Target, a DUF4160 domain-containing protein from Campylobacterales: MNLPTVLRVDGFRFFFFSDEHLPIHIHVEKGDGYMRVELETFKVTKKYKLSTNDEKKILALIEEHQHELMGAWHEYFNC

Starting antibody Fv: VH: EVQLQQSGAELVKPGASVKLSCTASGFPFTVTLIHWVKQRPEQGLEWIGRINTYLGETKYDPKFQGKATITADTSSNTAYLQLSSLTSEDTAVYYCARTGLMDYWGQGTTLTVSS VL: DIVLTQSQKFMSTSVGDRVSVTCKASQNVKNRLAWYQQKPGQSPKALIYSASYRFSGVPDRFTGSGSGTDFTLTISNVQSEDLAEYFCQQDYSSPPTFGGGTKLEIK

Predicted structure:
């Protein structure tokens, strides 16, 4: 279902599912918490059991690692 | 619509300090990266540094350590670049750009350092 | 610092032609290379990220290729509005650095 971790930082796990589709997005989990974010727009498309502070921290980390995450998406999905 | 609006042109004397501004709209400023880039005709584009507005963390090219200070004010959606001890080498156009990919750039601010 | 060399400072071409702008990195940067367009009097505009992927809104006549140390921006079916300076940029290693630029003139 989901794939190996692309990035692990500050207790957050960043990963892709095996059947992703456009727009480019990243999945993030922490404990029972989960968030899905479009990598080009930073639009949060799903959020579950994450605080407002966790959400902001995830978005800040995506900004810091944006090129790495987008590069990994393209390498994995060849598109 | 994403916008980065930079402050107006500056003419300053050597030895002074200046603070340039970059005001954002159309995206969440409280969770972004803002970069500053210097452009001179013969030296090209030089990355100065960036600030992560949520974490408050900055990174600088070592060449600009002590010269440049990058700050942000999330209440006004504005990032700042302060340049100290100005010399003629600081005469340039300064751009701000957002995100880890630098996908949007401000219009630039011309700084002229002249005695 | 990683040095990016764009060996051609100036290139001249005609509308409808195909032109290639090269960028060579002093070290392996994998695919962490971007291309920017700067038209006269304007700020840079993002074209390509991760060596070969276009930003939204960029015409498909702009294509990026290469990996590691040798990279190319190819402009097919050149248009008069492509008159600009083109810069490569790496962010594999801090600090990010830019190439010296290539000015494309349209006859």
């Amino acid at each position: 279902m989901n794939l190996p971790t692309v990035l692990r930082v500050d207790g957050f796990r960043f990963f892709f599912f095996s059947d992703e589709h456009l727009p480019i997005h990243i999945h993030v989990e922490k404990g029972d918490g989960y968030m899905r974010v479009e990598l080009e727009t930073f639009k949060v498309t799903k959020k579950y059991k994450l605080s407002t502070n966790d959400e902001k921290k995830i978005l800040a980390l995506i900004e810091e690692h944006q090129h790495e995450l987008m590069g990994a998406w393209h390498e994995y999905f060849n598109c | 619509e994403v916008q980065l609006q930079q402050s107006g042109a500056e003419l300053v004397k050597p030895g002074a300090s200046v603070k340039l501004s970059c005001t954002a709209s159309g995206f969440p400023f409280t969770v972004t990266l803002i970069h500053w880039v210097k452009q001179r005709p013969e030296q090209g584009l030089e990355w100065i540094g960036r600030i992560n507005t949520y974490l408050g963390e900055t990174k600088y090219d070592p060449k600009f350590q002590g010269k440049a200070t990058i700050t942000a004010d999330t209440s006004s959606n504005t990032a700042y670049l302060q340049l100290s001890s100005l010399t003629s080498e600081d005469t340039a156009v300064y751009y701000c750009a957002r995100t880890g990919l630098m996908d949007y750039w401000g219009q630039g601010t011309t700084l002229t350092v002249s005695s | 610092d990683i040095v990016l060399t764009q060996s051609q400072k100036f290139m001249s071409t005609s509308v409808g032609d195909r032109v290639s702008v090269t960028c060579k990195a002093s070290q392996n940067v994998k695919n962490r290379l971007a291309w920017y367009q700067q038209k006269p009097g304007q700020s840079p505009k993002a074209l390509i990220y991760s060596a070969s992927y276009r930003f939204s809104g960029v015409p498909d006549r702009f294509t990026g290729s290469g990996s590691g140390t040798d990279f190319t921006l190819t402009i097919s079916n050149v248009q008069s509005e492509d008159l600009a300076e083109y810069f490569c940029q790496q962010d594999y290693s801090s600090p990010p650095t830019f190439g010296g630029g290539t000015k494309l003139e349209i006859k």

The site is a largely helical stretch of the target, running from Lys56 and Ala60 past the acidic Glu63 and Glu64 to Gln66, His67, Met70 and His74. VH covers the first part, VL covers the histidines, and VH Leu101 sits between them. Residues labelled VH or VL are the binder's, numbered sequentially along each chain; all others are the target's.

Every structure here is modelled, and every verdict on binding is a prediction from those models, not a measurement. Each candidate is compared with the parent, the best design up to that point.

## Candidate 1

Changing VH leucine 33 to asparagine and VH tyrosine 54 to glutamine is predicted to strongly disfavor binding. In the parent, VH Leu33 lies against Glu63 and Glu64, while VH Tyr54 covers Lys56, Lys57 and Ala60. The candidate finds no reliable pose, perhaps because the amides offer less nonpolar surface to these side chains.

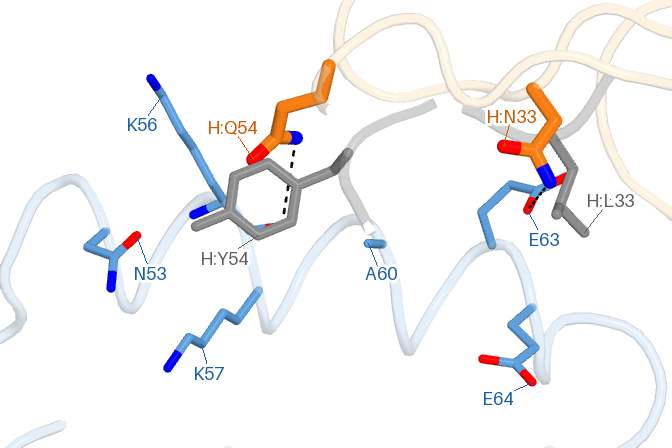
VH tyrosine 54 to glutamine and leucine 33 to asparagine near Lys56, Ala60, Glu63 and Glu64, with old side chains gray, new ones orange and target residues blue. Here and below, any dashes link polar atoms that lie close in one sampled model; the text follows the consensus of the predictions, so the two can differ.

## Candidate 2

Consider VH asparagine 52 to tryptophan, VH leucine 55 to isoleucine and VL tyrosine 53 to leucine. Together they are predicted to hurt binding. VH Asn52 hydrogen bonds to Glu64 and the Ala60 backbone, VH Leu55 only grazes Ala60, and VL Tyr53 rests on His74 and Cys79, bonding to the latter's backbone. The new pose is uncertain, but leucine cannot make that bond, and tryptophan is unlikely to reproduce asparagine's.

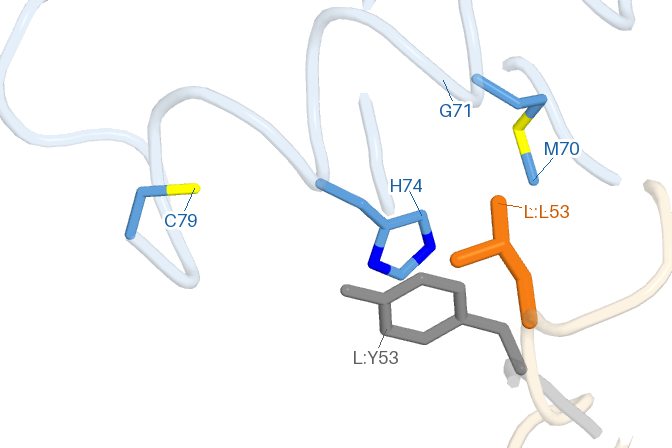
VL tyrosine 53 to leucine near Met70, Gly71, His74 and Cys79.

## Candidate 3

For VH leucine 33 to tyrosine with VL tyrosine 53 to histidine, the predicted binding outlook is negative. The model cannot place this candidate with confidence. A tyrosine may crowd Glu63 and Glu64 where leucine fits, and the shorter histidine may fall short of Cys79.

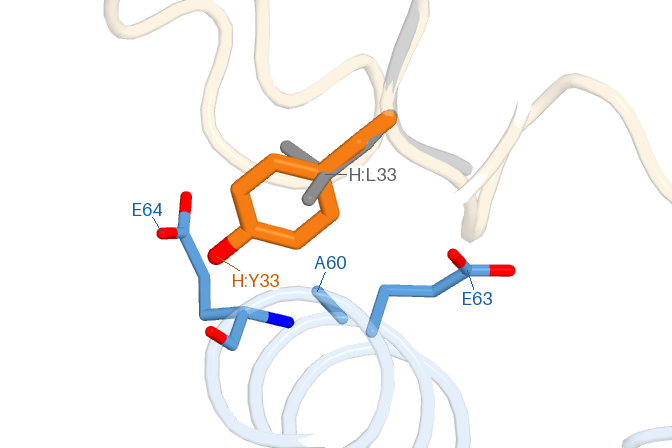
VH leucine 33 to tyrosine, laid onto the parent's pose beside Ala60, Glu63 and Glu64.

## Candidate 4

With VH leucine 33 to tyrosine, tyrosine 54 to isoleucine and threonine 99 to leucine, predicted binding strength is far below the parent's. VH Leu33 and VH Thr99 both touch Glu63, so enlarging them together could overfill that space, while isoleucine removes the flat ring over Lys56 and Lys57. No dependable pose is available to check either idea.

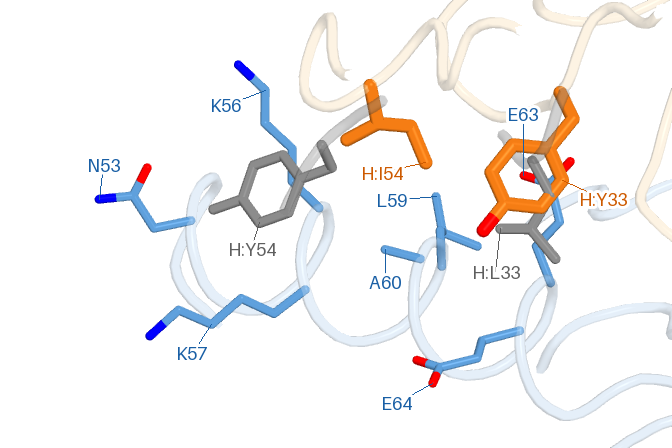
VH tyrosine 54 to isoleucine and leucine 33 to tyrosine near Lys56, Lys57, Ala60, Glu63 and Glu64.

## Candidate 5

VH threonine 99 to proline and leucine 101 to isoleucine, both in CDR-H3, strongly disfavor binding in the prediction. VH Leu101 nestles against Gln66, His67 and Met70, and its backbone hydrogen bonds to Gln66. The candidate has no settled pose. Proline and the β-branched isoleucine both restrict the backbone, which may pull the loop out of register with Gln66.

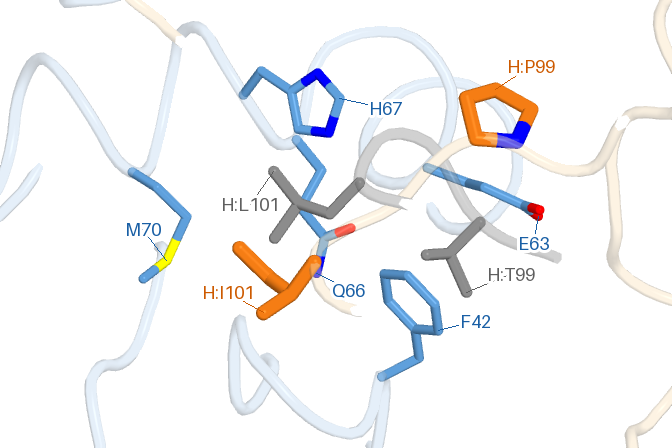
VH leucine 101 to isoleucine and threonine 99 to proline near Glu63, Gln66, His67 and Met70.

## Candidate 6

Take VH arginine 98 to methionine, threonine 99 to asparagine and glycine 100 to serine. They are expected to hurt binding badly. In the parent, VH Arg98 has no lasting target contact, VH Thr99 touches Glu63, and the VH Gly100 backbone bonds to Gln66. Three adjacent mutations could reshape the loop, but the pose is too uncertain to show a cause.

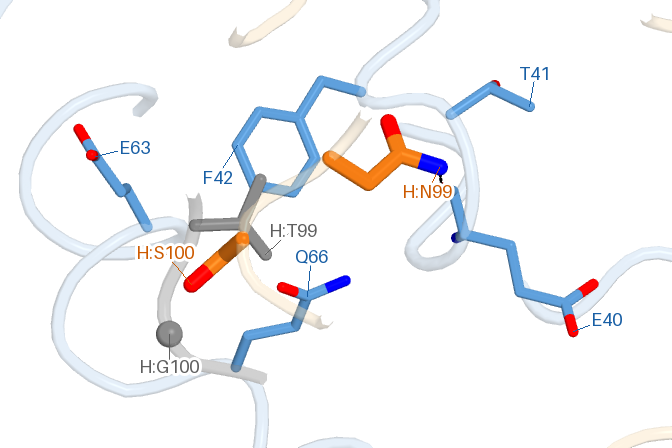
VH glycine 100 to serine and threonine 99 to asparagine near Phe42, Glu63 and Gln66.

## Candidate 7

The computed outlook for VH valine 31 to alanine, arginine 50 to threonine and tyrosine 54 to aspartate is negative. These mutations shrink the side chains lying on Lys56 and remove the arginine that pairs with Glu64. No convincing pose emerges. Less packing and a more negative charge facing the glutamates are both plausible costs.

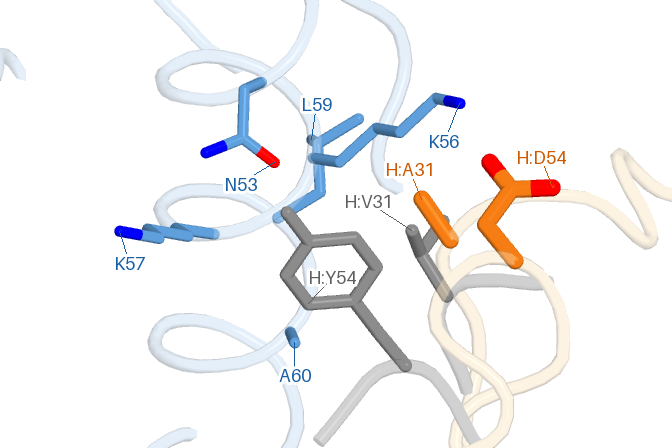
VH valine 31 to alanine and tyrosine 54 to aspartate near Lys56, Lys57, Leu59 and Ala60.

## Candidate 8

With VH leucine 101 to tyrosine and VL tyrosine 53 to asparagine, modelled binding seems much weaker than the parent's. The complex is poorly defined. The space among Gln66, His67 and Met70 may suit leucine's particular shape, and asparagine offers little to replace the ring on His74.

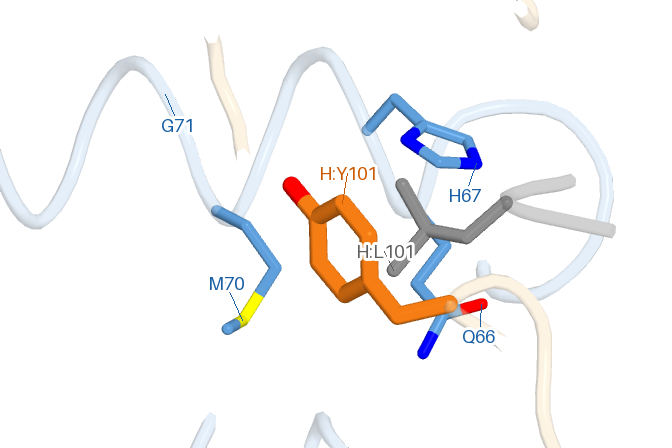
VH leucine 101 to tyrosine near Gln66, His67, Met70 and Gly71.

## Candidate 9

Combining VH asparagine 52 to serine, VL tyrosine 49 to phenylalanine and VL tyrosine 53 to asparagine is predicted to disfavor binding heavily. VL Tyr49 lies on Met70 and His74 and hydrogen bonds to the latter; phenylalanine keeps the ring but lacks the hydroxyl. The other mutations shorten side chains that reach Glu64 and Cys79. With no trustworthy pose, the loss cannot be assigned to any one.

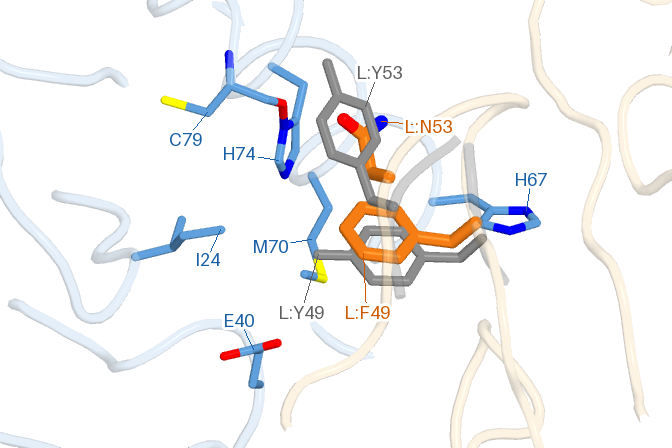
VL tyrosine 49 to phenylalanine and tyrosine 53 to asparagine near Met70, His74 and Cys79.

## Candidate 10

Now consider VH threonine 32 to asparagine with VL arginine 32 to tryptophan. The pair is predicted to hurt binding severely. VH Thr32 hydrogen bonds to Glu63, and VL Arg32 lies along His67 and Glu68. The model finds no clear placement; asparagine may miss threonine's bonding geometry, and the indole may be too wide beside His67.

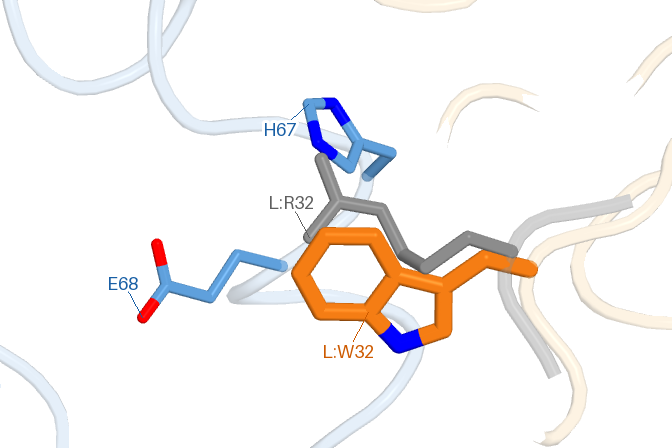
VL arginine 32 to tryptophan beside His67 and Glu68.

## Candidate 11

For VH leucine 33 to lysine, VH glycine 100 to glutamine and VL tyrosine 53 to serine, the predicted outlook is strongly positive. VH Lys33 keeps leucine's packing on Glu63 and adds a salt bridge to it. The VH Gln100 backbone bonds to Glu63 as well as Gln66, while VL Ser53 retains His74 but gives up Cys79.

The pose shifts: VH Pro28 meets Phe42, VH Val31 meets Ala60, and VH Arg98 bonds to the Glu40 backbone, while the salt bridge from VH Arg50 to Glu64 disappears. Lysine's long stem and positive tip plausibly suit the acidic patch, though the gain belongs to the whole set. All three mutations carry forward into the new parent.

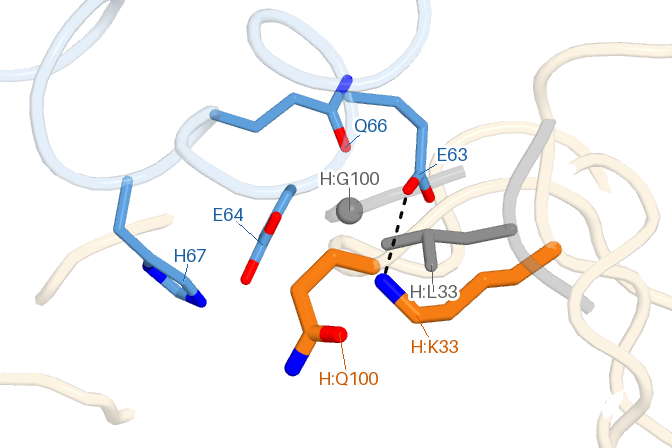
VH glycine 100 to glutamine and leucine 33 to lysine near Glu63, Glu64, Gln66 and His67.

## Candidate 12

With VH threonine 32 to valine, lysine 33 to leucine and leucine 101 to isoleucine, predicted binding is far weaker than the parent's. VH Thr32 only brushes Glu63 in this parent, so likelier causes are the removed salt bridge from VH Lys33 and the altered branching against Gln66, His67 and Met70. The pose is too doubtful to distinguish them.

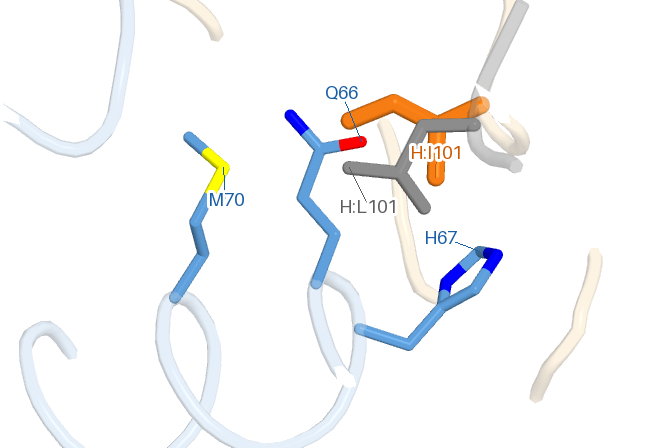
VH leucine 101 to isoleucine near Gln66, His67 and Met70.

## Candidate 13

VH glutamine 100 to lysine and VL serine 53 to tyrosine are predicted to favor binding. VH Lys100 preserves the backbone bonds to Glu63 and Gln66, adds a salt bridge to Glu64 and leans on His67. The restored VL Tyr53 extends serine's His74 contact to Gly71 and hydrogen bonds to Glu75, and VH Thr32 settles against Glu63. Better charge pairing and broader packing may both contribute. This candidate becomes the parent.

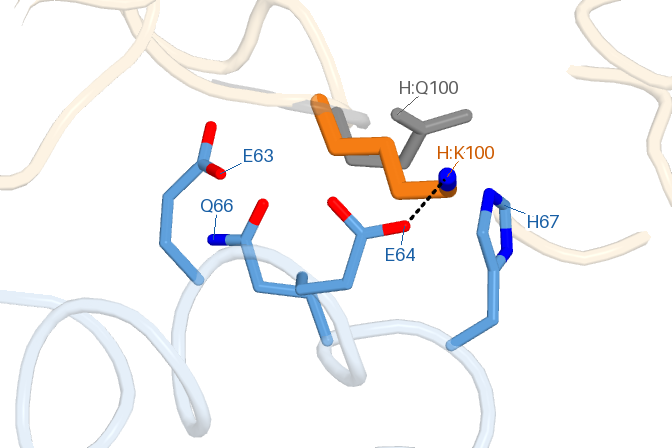
VH glutamine 100 to lysine near Glu63, Glu64, Gln66 and His67.

## Candidate 14

Take VH tyrosine 104 to serine, VL arginine 32 to lysine and VL serine 50 to tryptophan. They hurt predicted binding substantially. VL Trp50 spreads over His67, Glu68 and Gly71, but without serine's hydrogen bond to His67. VL Lys32 loses arginine's hold on His67, and VH Ser104 loses a marginal touch on Glu40.

Elsewhere, VH Thr32 leaves Glu63, VH Arg98 leaves Phe42, and the VH Lys100 backbone releases Gln66. The bulky indole may be levering the binder away from its other contacts.

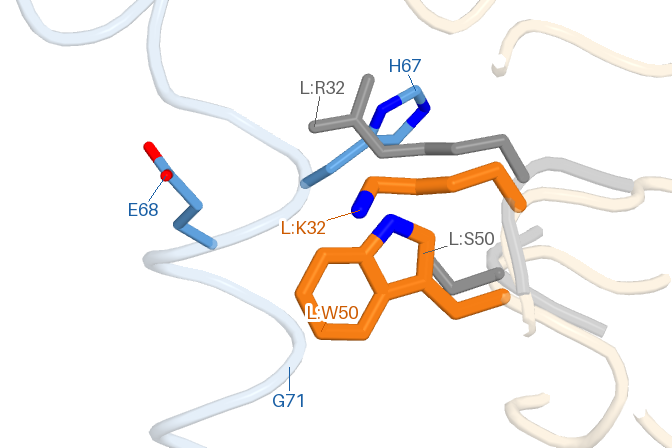
VL serine 50 to tryptophan and arginine 32 to lysine near His67, Glu68 and Gly71.

## Candidate 15

The modelled outlook for VH tyrosine 54 to phenylalanine, VH arginine 98 to isoleucine and VL serine 50 to isoleucine is strongly negative. No credible pose results. Phenylalanine could still cover Lys56 and Ala60, but isoleucine lacks the polar groups with which VH Arg98 and VL Ser50 presumably bond to the Glu40 backbone and His67.

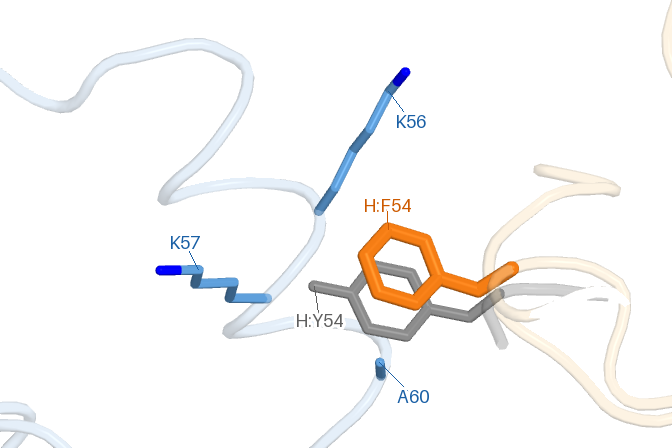
VH tyrosine 54 to phenylalanine near Lys56, Lys57 and Ala60.

## Candidate 16

With VL arginine 32 to tyrosine, tyrosine 49 to leucine and serine 52 to alanine, predicted binding is stronger than the parent's. VL Tyr32 takes over arginine's packing on His67. VL Leu49 keeps Met70 but relinquishes His74, which VL Ala52 now touches and bonds through its backbone, where serine had no regular contact.

VL Tyr53 reaches Ile24 and Leu39, and VH Arg98 bonds to the Thr41 backbone. Packing is lost between VH Val31 and Ala60, VH Thr32 and Glu63, and VH Arg98 and Phe42. The smaller VL Leu49 may let CDR-L2 settle closer to the target's loops. All three mutations are kept.

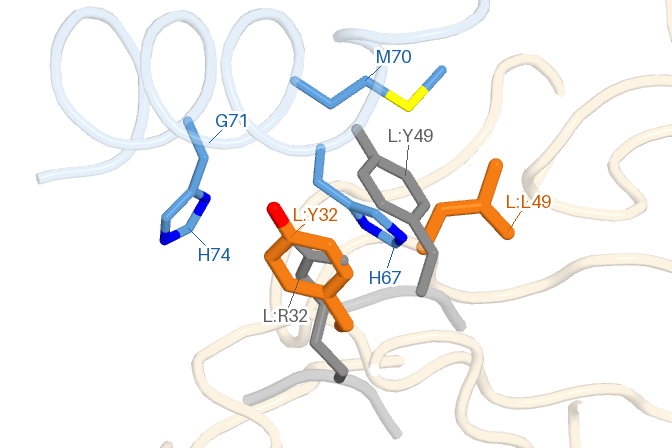
VL tyrosine 49 to leucine and arginine 32 to tyrosine near His67, Met70, Gly71 and His74.

## Candidate 17

Changing VH tyrosine 54 to tryptophan, VL tyrosine 32 to serine and VL arginine 54 to aspartate is predicted to disfavor binding. VH Trp54 adds Lys57 to the contacts with Lys56 and Ala60, VL Ser32 still touches His67, and VL Asp54 skims Cys79 as well as Glu40. However, VH Lys33 loses a salt bridge that it makes to Glu64 in the parent. That loss, a smaller surface on His67 or an acid near Glu40 could outweigh the extra packing.

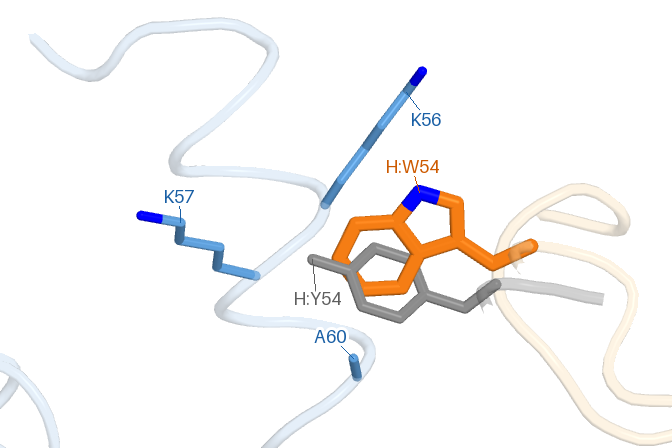
VH tyrosine 54 to tryptophan near Lys56, Lys57 and Ala60.

## What the target wants

The best design is candidate 16, predicted to bind far better than the starting Fv, with a confidently modelled interface. It differs from the start at VH Lys33 and Lys100 and at VL Tyr32, Leu49 and Ala52.

Final sequence: VH: EVQLQQSGAELVKPGASVKLSCTASGFPFTVTKIHWVKQRPEQGLEWIGRINTYLGETKYDPKFQGKATITADTSSNTAYLQLSSLTSEDTAVYYCARTKLMDYWGQGTTLTVSS VL: DIVLTQSQKFMSTSVGDRVSVTCKASQNVKNYLAWYQQKPGQSPKALILSAAYRFSGVPDRFTGSGSGTDFTLTISNVQSEDLAEYFCQQDYSSPPTFGGGTKLEIK

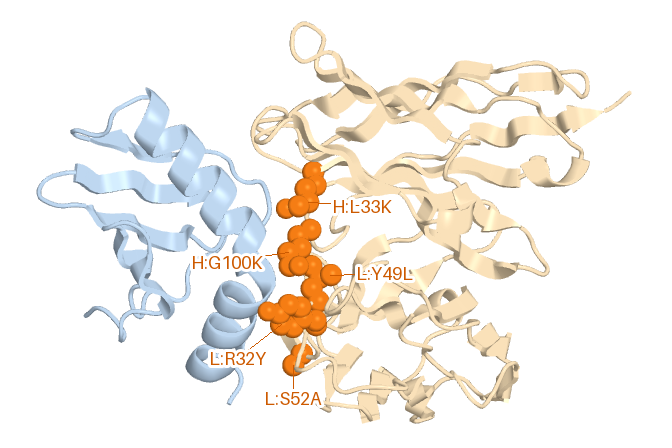
The whole final complex, with the target pale blue, the binder pale orange and side chains that differ from the start as orange spheres.

Every candidate combines mutations, so preferences at individual positions are inferences. The predictions favor long, positive side chains facing Glu63 and Glu64. In the final model, VH Lys33 forms salt bridges with both, while VH Lys100 lies against Glu64 and bonds to Glu63 through its backbone. Beside them, VH Thr99, Leu101 and Asp103 hydrogen bond to Gln66, and VH Leu101 fits against His67 and Met70.

Around His67, the models favor an aromatic VL Tyr32 with the small polar VL Ser50 and Asp91. Compact, nonpolar VL Leu49 and Ala52 meet Met70 and His74, while the VL Tyr53 ring spans Ile24, Leu39, Glu40, Met70 and Trp73. At the edges, VH Arg98 bonds to the backbone of Glu40 and Thr41, VH Pro28 and Thr32 cover Phe42, and VH Tyr54 covers Lys56 and Ala60.

The predictions argue against bulky hydrophobic residues at VL 50 and against giving up the charge at VH 33. They also advise leaving VH Tyr54, Arg98, Thr99 and Leu101 alone, since every candidate that replaces one of them is predicted to bind worse than its parent.